Interviewer: The target is a bacterial lysozyme. Its site spans several helices and loops, with both nonpolar and charged residues, and our design is an 89-residue minibinder.

Target: MEKLKQQLTNHEGVELMPYLCTSGELTIGVGRNLARRGITAQEADFMLENDIALFTELVTNSIDTSQCNEPRLAVLINMAFNLGITGLLKFKNTLHAVEFGQYDLAAAEMLNSKWASQVGDRATQLSLQMETGLWQGVSTKECN

Starting binder: MSERLERMIDRVAEAIEDPNATAEEIRELIEAAIEEAYRDPENDPIAQELIKAVVEDEDGNGGDGGDSEEDKRSRLQLRARAIIKKLRQ

Modelled complex:
Amino acid sequence: MEKLKQQLTNHEGVELMPYLCTSGELTIGVGRNLARRGITAQEADFMLENDIALFTELVTNSIDTSQCNEPRLAVLINMAFNLGITGLLKFKNTLHAVEFGQYDLAAAEMLNSKWASQVGDRATQLSLQMETGLWQGVSTKECN
Amino acid sequence: MSERLERMIDRVAEAIEDPNATAEEIRELIEAAIEEAYRDPENDPIAQELIKAVVEDEDGNGGDGGDSEEDKRSRLQLRARAIIKKLRQ
């Protein structure tokens, strides 16, 4: 299989940005026709895991998150995923409140933004997660 | 610097000189470059310089009351141009 991978890579090339193939269809990677084949659930999950890891590093290297529990850290990561790290860093009042463990204030400041009005329910859910320190909108059931 | 990161920096450079590119489009290209730089620890300094260009542009504006889209674009262009010049030495 390693020789076939090399052969296909040689024949198809590797493109990490979308391009139009000779038939005009959106393509990426090693000849992956997105228009006809898309991506699989496993591929989507792999991409998401990689992106979460990247944004976790960006957030924890840019913001003092030492007092955050996992759900509160996830709020910041979710926001960075949506806004980019520079967009998150513009939330000066929110981030200052987070640094000092003032989570009610952080939650309120998150809602006092253009972002909150643009994303609607997403901001409300994340604000509640910041305020409570408990996961919102996801299963918390553990099998024993 | 990797070839992929160099191409992303080239796209930023092209966008800051394009009169039709909006400040939002330029910020999105810079954001993508930041993310790419951060995938390799050797590029962390590049990532920090790009973050600084976008965030300091917001902080360094003494005239926020007159902050038009064109003014935002011009300030971002100036900062991004300086950072790109430094990176290409």

Designer: Every structure and binding effect here comes from computation rather than measurement. Each candidate is made from the best design so far, the template, and compared with it.

Interviewer: The binder's loop residue Glu58 forms a salt bridge with target Lys90, and Asp59 grazes target Lys92. Does Glu58→Asp + Asp59→Glu hold the target more firmly?

Designer: No, about as firmly in the prediction, so the template stays. Asp58 only brushes target Lys92, and Glu59 has no steady partner. That bridge seems dispensable.

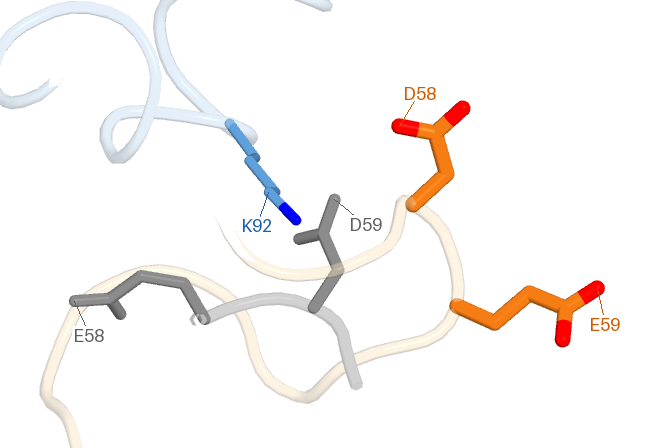
Glu58→Asp + Asp59→Glu near target Lys92, with the old binder overlaid on the new pose, old side chains gray, new ones orange and target residues blue. Throughout, dashed lines are the polar contacts of just the one model drawn; the text counts only contacts that most of the models share.

Interviewer: Glu31, in binder helix 2, touches target Gly84 and hydrogen-bonds to the target's Ile85 and Thr86 backbone and Thr86 side chain. Would Glu31→Gln leave binding unaffected?

Designer: No, predicted binding drops sharply, and the binder can't be placed reliably. A carboxylate accepts hydrogen bonds through both oxygens, which probably suits these backbone NH groups better than a neutral amide.

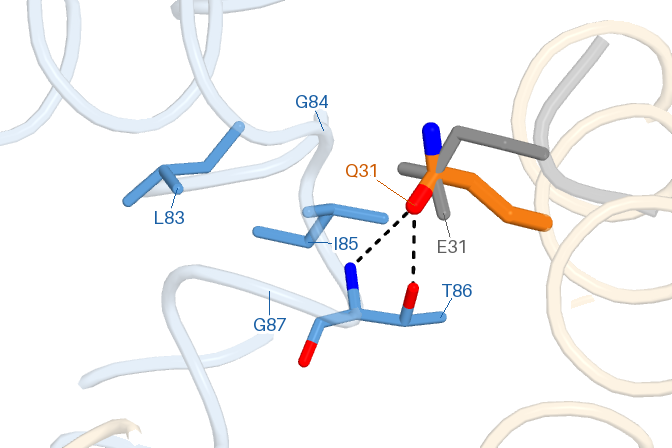
Glu31→Gln beside target Gly84, Ile85 and Thr86.

Interviewer: Ile51, in binder helix 3, rests against target Thr86. How does binding shift with Ile51→Tyr + Asp59→Lys?

Designer: Far downward, by prediction, with no trustworthy pose. The ring may crowd target Thr86, but either edit could be responsible.

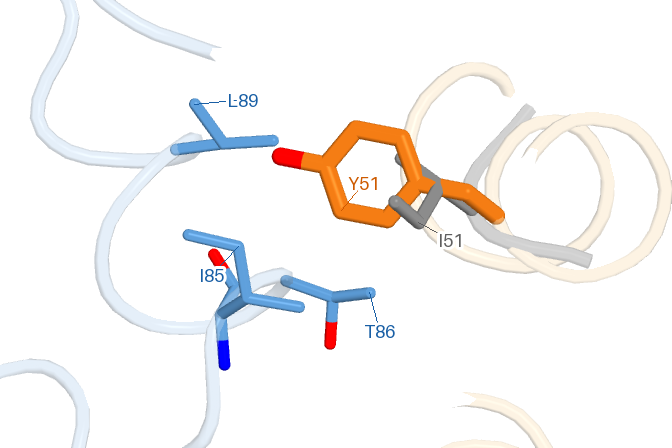
Ile51→Tyr overlaid on the earlier pose, near target Ile85, Thr86 and Leu89.

Interviewer: Tyr38, in binder helix 2, lies against target Glu57, Leu58 and Asn61. I need at least the template's binding. Does Tyr38→Leu clear that bar?

Designer: No, it's predicted to fall far short, and its placement is uncertain. Leucine presumably can't replace the ring's reach and flat surface.

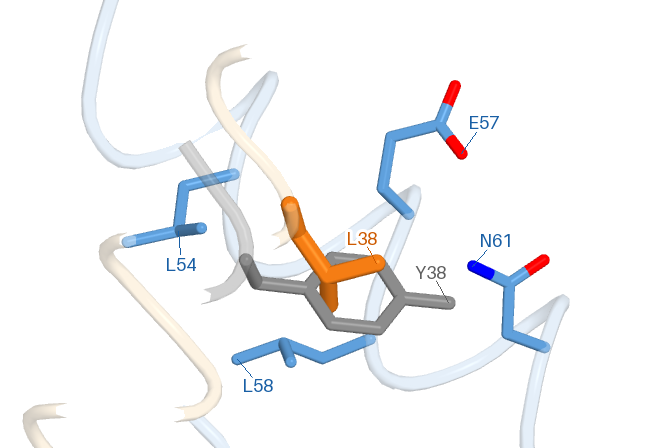
Tyr38→Leu among target Leu54, Glu57, Leu58 and Asn61.

Interviewer: Arg27, in binder helix 2, sits near target Lys90, another positive charge. Tighter or looser after Arg27→Asp + Glu31→Ile?

Designer: Much looser in the model, with no dependable pose. Isoleucine can't make Glu31's side-chain hydrogen bonds, a likely cause, although the edits aren't separated.

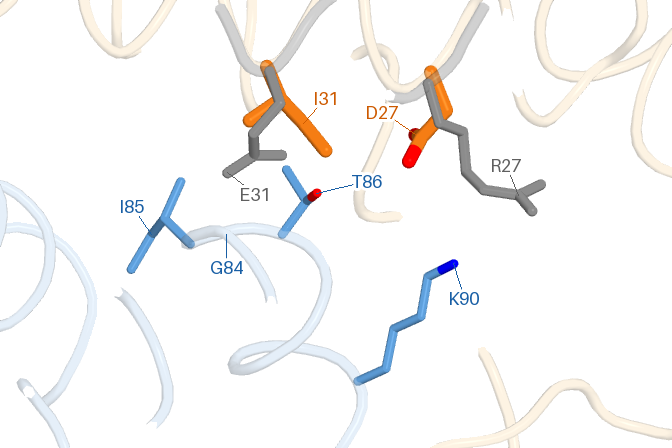
Arg27→Asp + Glu31→Ile near target Gly84, Ile85, Thr86 and Lys90.

Interviewer: Arg4, in binder helix 1, touches target Leu16, while Arg39, in helix 2, skims target Leu54. Does Arg4→Pro + Arg39→His grip more firmly?

Designer: No, the predicted grip is far weaker, and the contacts are uncertain. Proline may disrupt helix 1, though histidine could contribute.

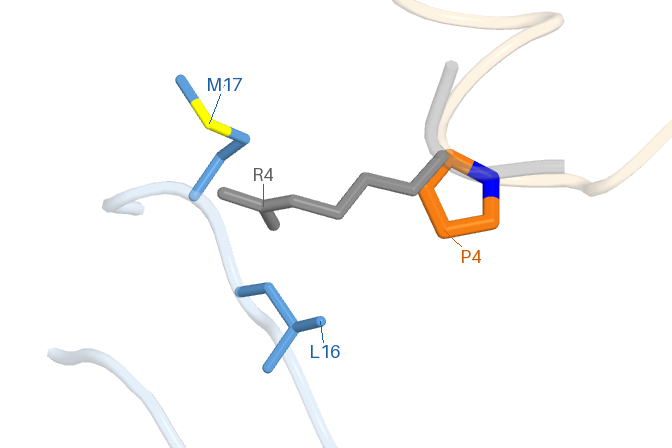
Arg4→Pro overlaid on the earlier pose, near target Leu16 and Met17.

Interviewer: Asp44, in binder helix 3, has no lasting target contact. Is it true that Asp44→Lys would change nothing?

Designer: No, computed binding rises, and this becomes the template. Lys44 forms a salt bridge with target Glu57, plausibly because it has both the length and the opposite charge.

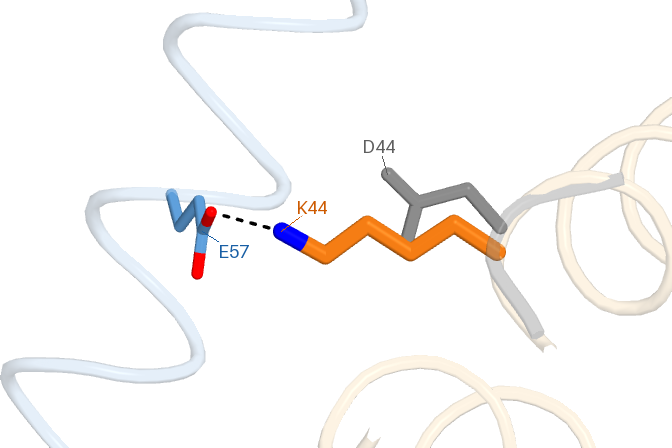
Asp44→Lys beside target Glu57.

Interviewer: Binder Tyr38 now also touches target Leu54 and hydrogen-bonds to target Asn61. How does binding shift, if at all, with Arg4→Ile + Tyr38→Lys?

Designer: The prediction shifts steeply downward, without a reliable pose. Losing the ring is a plausible cause, given the leucine result, but Ile4 may share the blame.

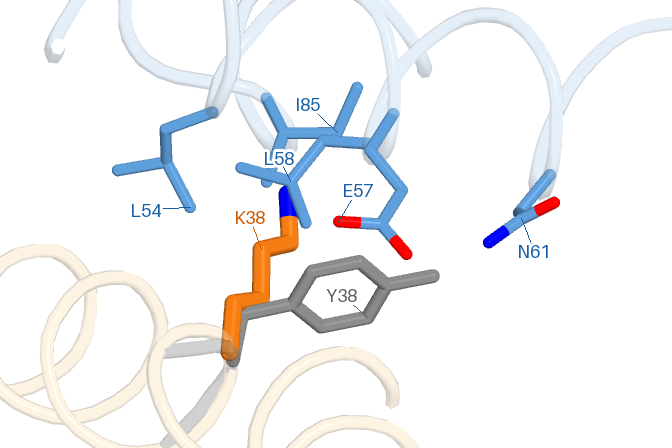
Tyr38→Lys overlaid on the earlier pose, near target Leu54, Glu57, Leu58 and Asn61.

Interviewer: The binder's Arg4 still meets target Leu16, and Arg27 still faces target Lys90. Does Arg4→Gln + Arg27→Glu at least match the template?

Designer: Yes, it's predicted to surpass it, and both edits carry forward. Gln4 keeps the contact with target Leu16, while Glu27 forms a salt bridge with target Lys90. Binder Asp59 settles against target Lys92, and Arg39 loses its packing with target Leu54. Turning repulsion into attraction probably helps, though neither edit is isolated.

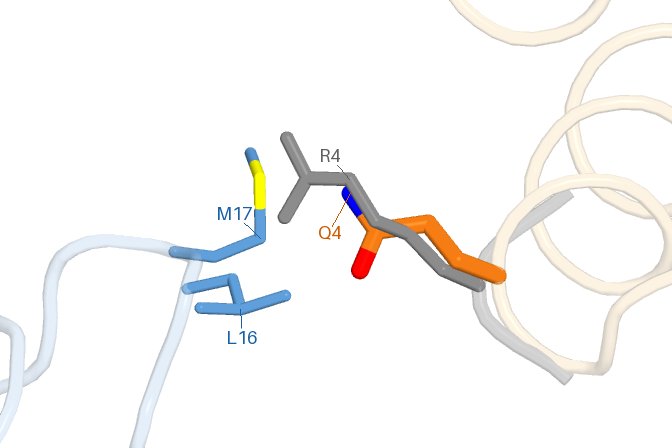
Arg4→Gln beside target Leu16 and Met17.

Interviewer: In the binder's loop, Val55 nestles against target Thr86 and Leu89, and Asp64 against target Lys114. Tighter or looser after Val55→Glu + Asp64→Met?

Designer: Looser, as modelled. Glu55 only grazes target Lys92, and Met64 finds no steady partner. Losing nonpolar packing, an acid near a lysine, or both could explain it.

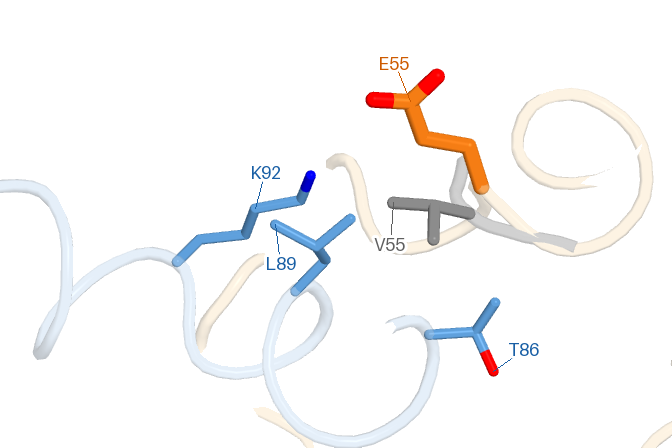
Val55→Glu near target Thr86, Leu89 and Lys92.

Interviewer: Binder Asp59 now touches target Lys90 and Lys92, and Tyr38 keeps its contacts. I'm curious whether Tyr38→Arg + Asp59→Tyr binds more firmly.

Designer: No, far less firmly by prediction, and no convincing pose emerges. Removing both the ring at 38 and an acid near two lysines may be costly.

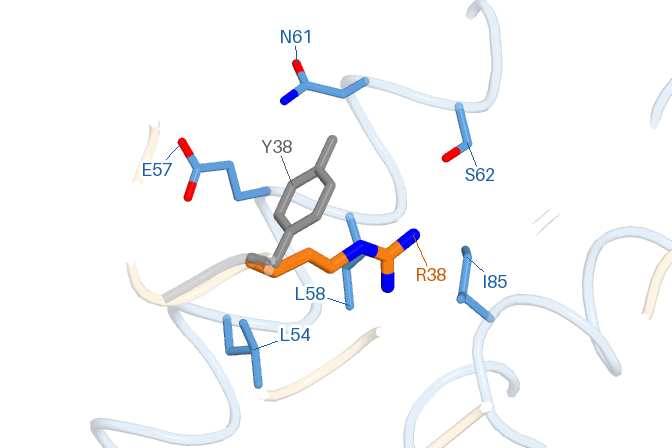
Tyr38→Arg overlaid on the earlier pose, near target Leu54, Glu57, Leu58 and Asn61.

Interviewer: Binder Gln4 touches target Leu16, and Glu31 hydrogen-bonds to target Ile85 and Thr86. Would Gln4→Asp + Glu31→Ser leave binding unaffected?

Designer: No, expected binding drops greatly. Asp4 hardly reaches target Leu16, and Ser31 touches target Thr86 without those bonds. Binder Ile34 gains packing against target Ile85, but binder Tyr38, Ile51 and Val55 lose interactions. Serine is probably too short to replace glutamate, though Asp4 may also matter.

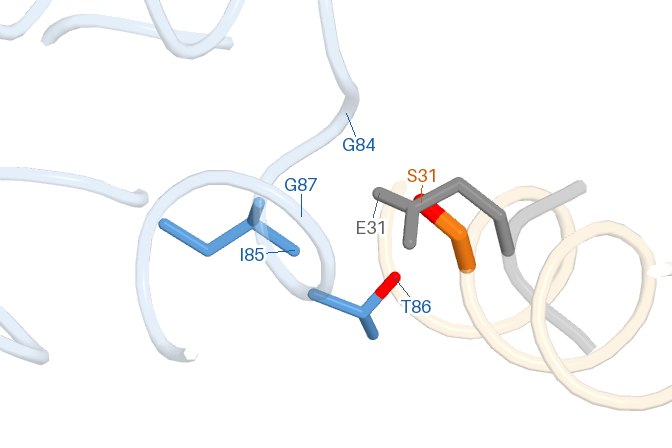
Glu31→Ser beside target Gly84, Ile85, Thr86 and Gly87.

Interviewer: Binder Glu27 pairs with target Lys90. Which way, if any, does Glu27→Asp shift binding?

Designer: Downward, in the prediction. Asp27 scarcely touches the lysine, and binder Asp59 loses packing with target Lys92, although Arg39 regains target Leu54. The charge is unchanged, so reach seems to matter: aspartate is one carbon shorter.

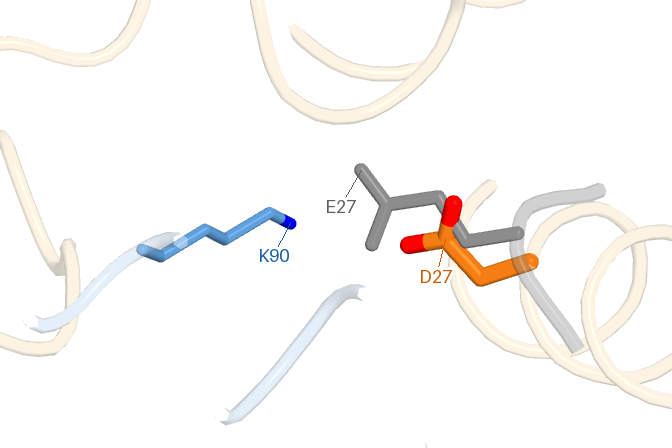
Glu27→Asp beside target Lys90.

Interviewer: Binder Tyr38 covers target Leu54, Glu57, Leu58 and Asn61. Is Tyr38→Arg alone at least as good as the template?

Designer: No, its computed binding falls short. Arg38 touches target Leu58 and forms a salt bridge with target Glu57, but loses target Leu54 and Asn61. Binder Lys44 trades its own bridge for a hydrogen bond to target Asn61, so arginine apparently just takes over an existing pairing. The drop is smaller than with Asp59→Tyr included, suggesting that edit adds harm there.

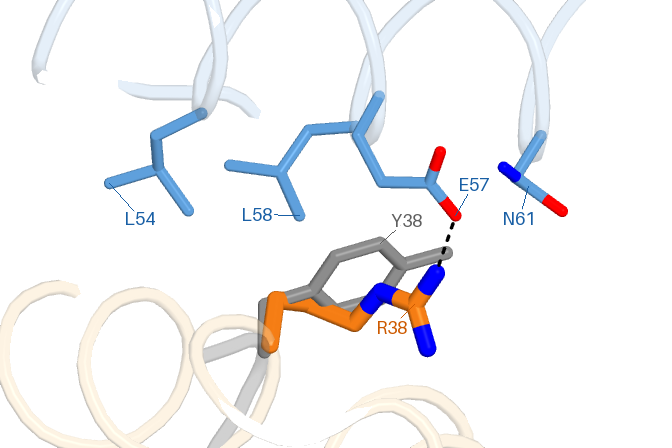
Tyr38→Arg among target Leu54, Glu57, Leu58 and Asn61.

Interviewer: Gly63, in the binder's loop, brushes target Lys90. Tighter or looser after Gly63→Asp?

Designer: Neither, really, as predicted, so the template stays. Asp63 has no steady target contact, perhaps explaining the indifference, although binder Asn61 now touches target Glu109.

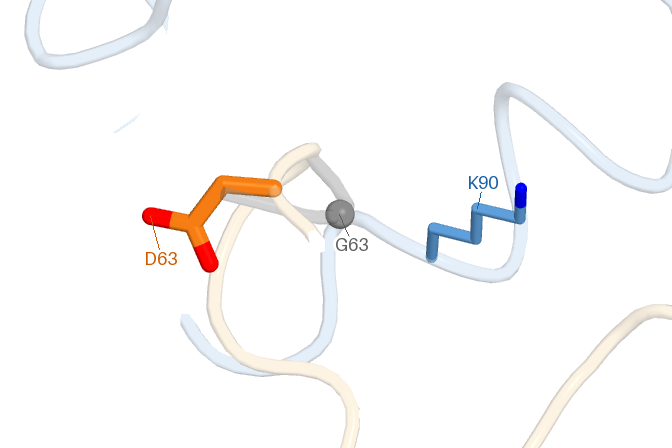
Gly63→Asp near target Lys90.

Interviewer: Glu35, in binder helix 2, lies against target Leu54 and Phe55, and the loop's Gly60 shares a backbone hydrogen bond with target Lys92. Does Glu35→Gln + Gly60→Asn hold more firmly?

Designer: Yes, more firmly in the model, making this the template. Gln35 keeps the same partners. Asn60 bonds backbone to backbone with target Lys90, hydrogen-bonds to the target's Lys92 and Asn93 backbone, and rests against Asn93. Binder Asn61 gains target Asn112 and Ser113, Ile51 switches from target Ile85 to Leu89, and Asp59 leaves target Lys92. The richer bonding may help, as may removing a charge beside nonpolar residues, but the credit can't be divided.

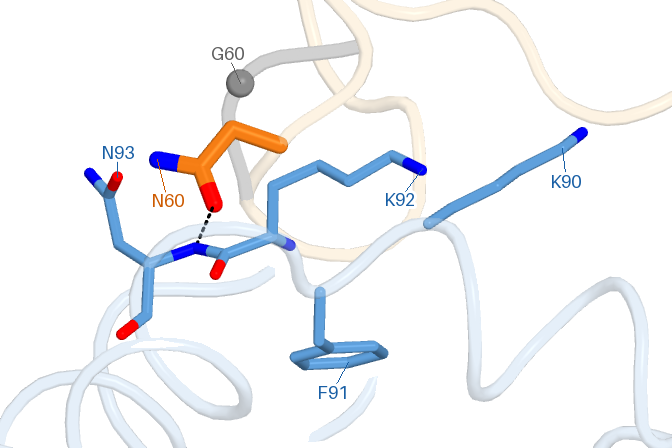
Gly60→Asn beside target Lys90, Phe91, Lys92 and Asn93.

Interviewer: Ile34, in binder helix 2, only skims target Leu58, Ile85 and Thr86. Is it true that Ile34→Met would leave binding unaffected?

Designer: No, predicted binding drops sharply. Met34 presses against target Ile85, while binder Tyr38 loses its hydrogen bond to target Asn61, Val55 its packing with target Thr86, and Asn60 its bond to target Lys90. The longer side chain may nudge the surfaces out of register.

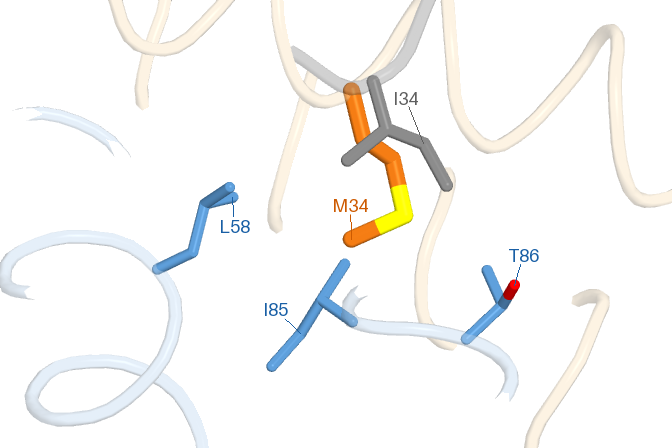
Ile34→Met among target Leu58, Ile85 and Thr86.

Interviewer: Which design comes out best overall?

Designer: The one carrying Arg4→Gln + Arg27→Glu + Glu35→Gln + Asp44→Lys + Gly60→Asn. It's predicted to bind far better than the start, with a confidently modelled interface.

Final binder: MSEQLERMIDRVAEAIEDPNATAEEIEELIEAAIQEAYRDPENKPIAQELIKAVVEDEDNNGGDGGDSEEDKRSRLQLRARAIIKKLRQ

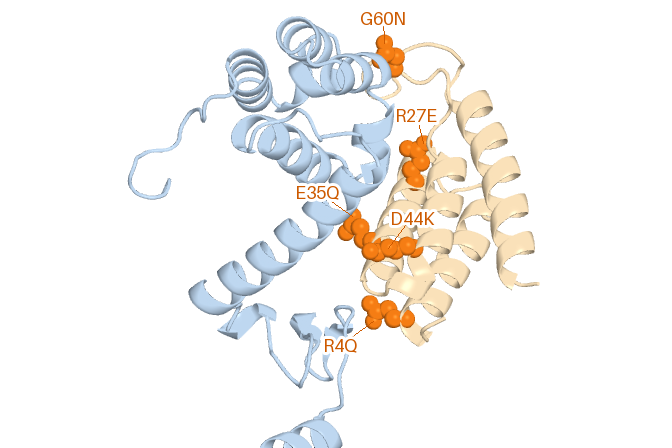
The final complex, with the target pale blue, the binder pale orange and side chains that differ from the start as orange spheres.

Interviewer: What does this target want from a binder?

Designer: The predictions favor two anchors on binder helix 2: glutamate at 31, hydrogen-bonding to target Ile85 and Thr86, and tyrosine at 38, against target Glu57, Leu58 and Asn61. Around them, they favor complementary charges with enough reach, glutamate at 27 for target Lys90 and lysine at 44 for target Glu57.

On the less certain evidence of paired edits, they favor aliphatic side chains at binder positions 51 and 55 near target Leu89, glutamine at 35 beside target Leu54 and Phe55, and asparagine at 60 along the target's backbone. They argue against replacing either anchor, shortening the acid at 27, or putting methionine at 34, where even a lightly touching residue seems to matter for the fit.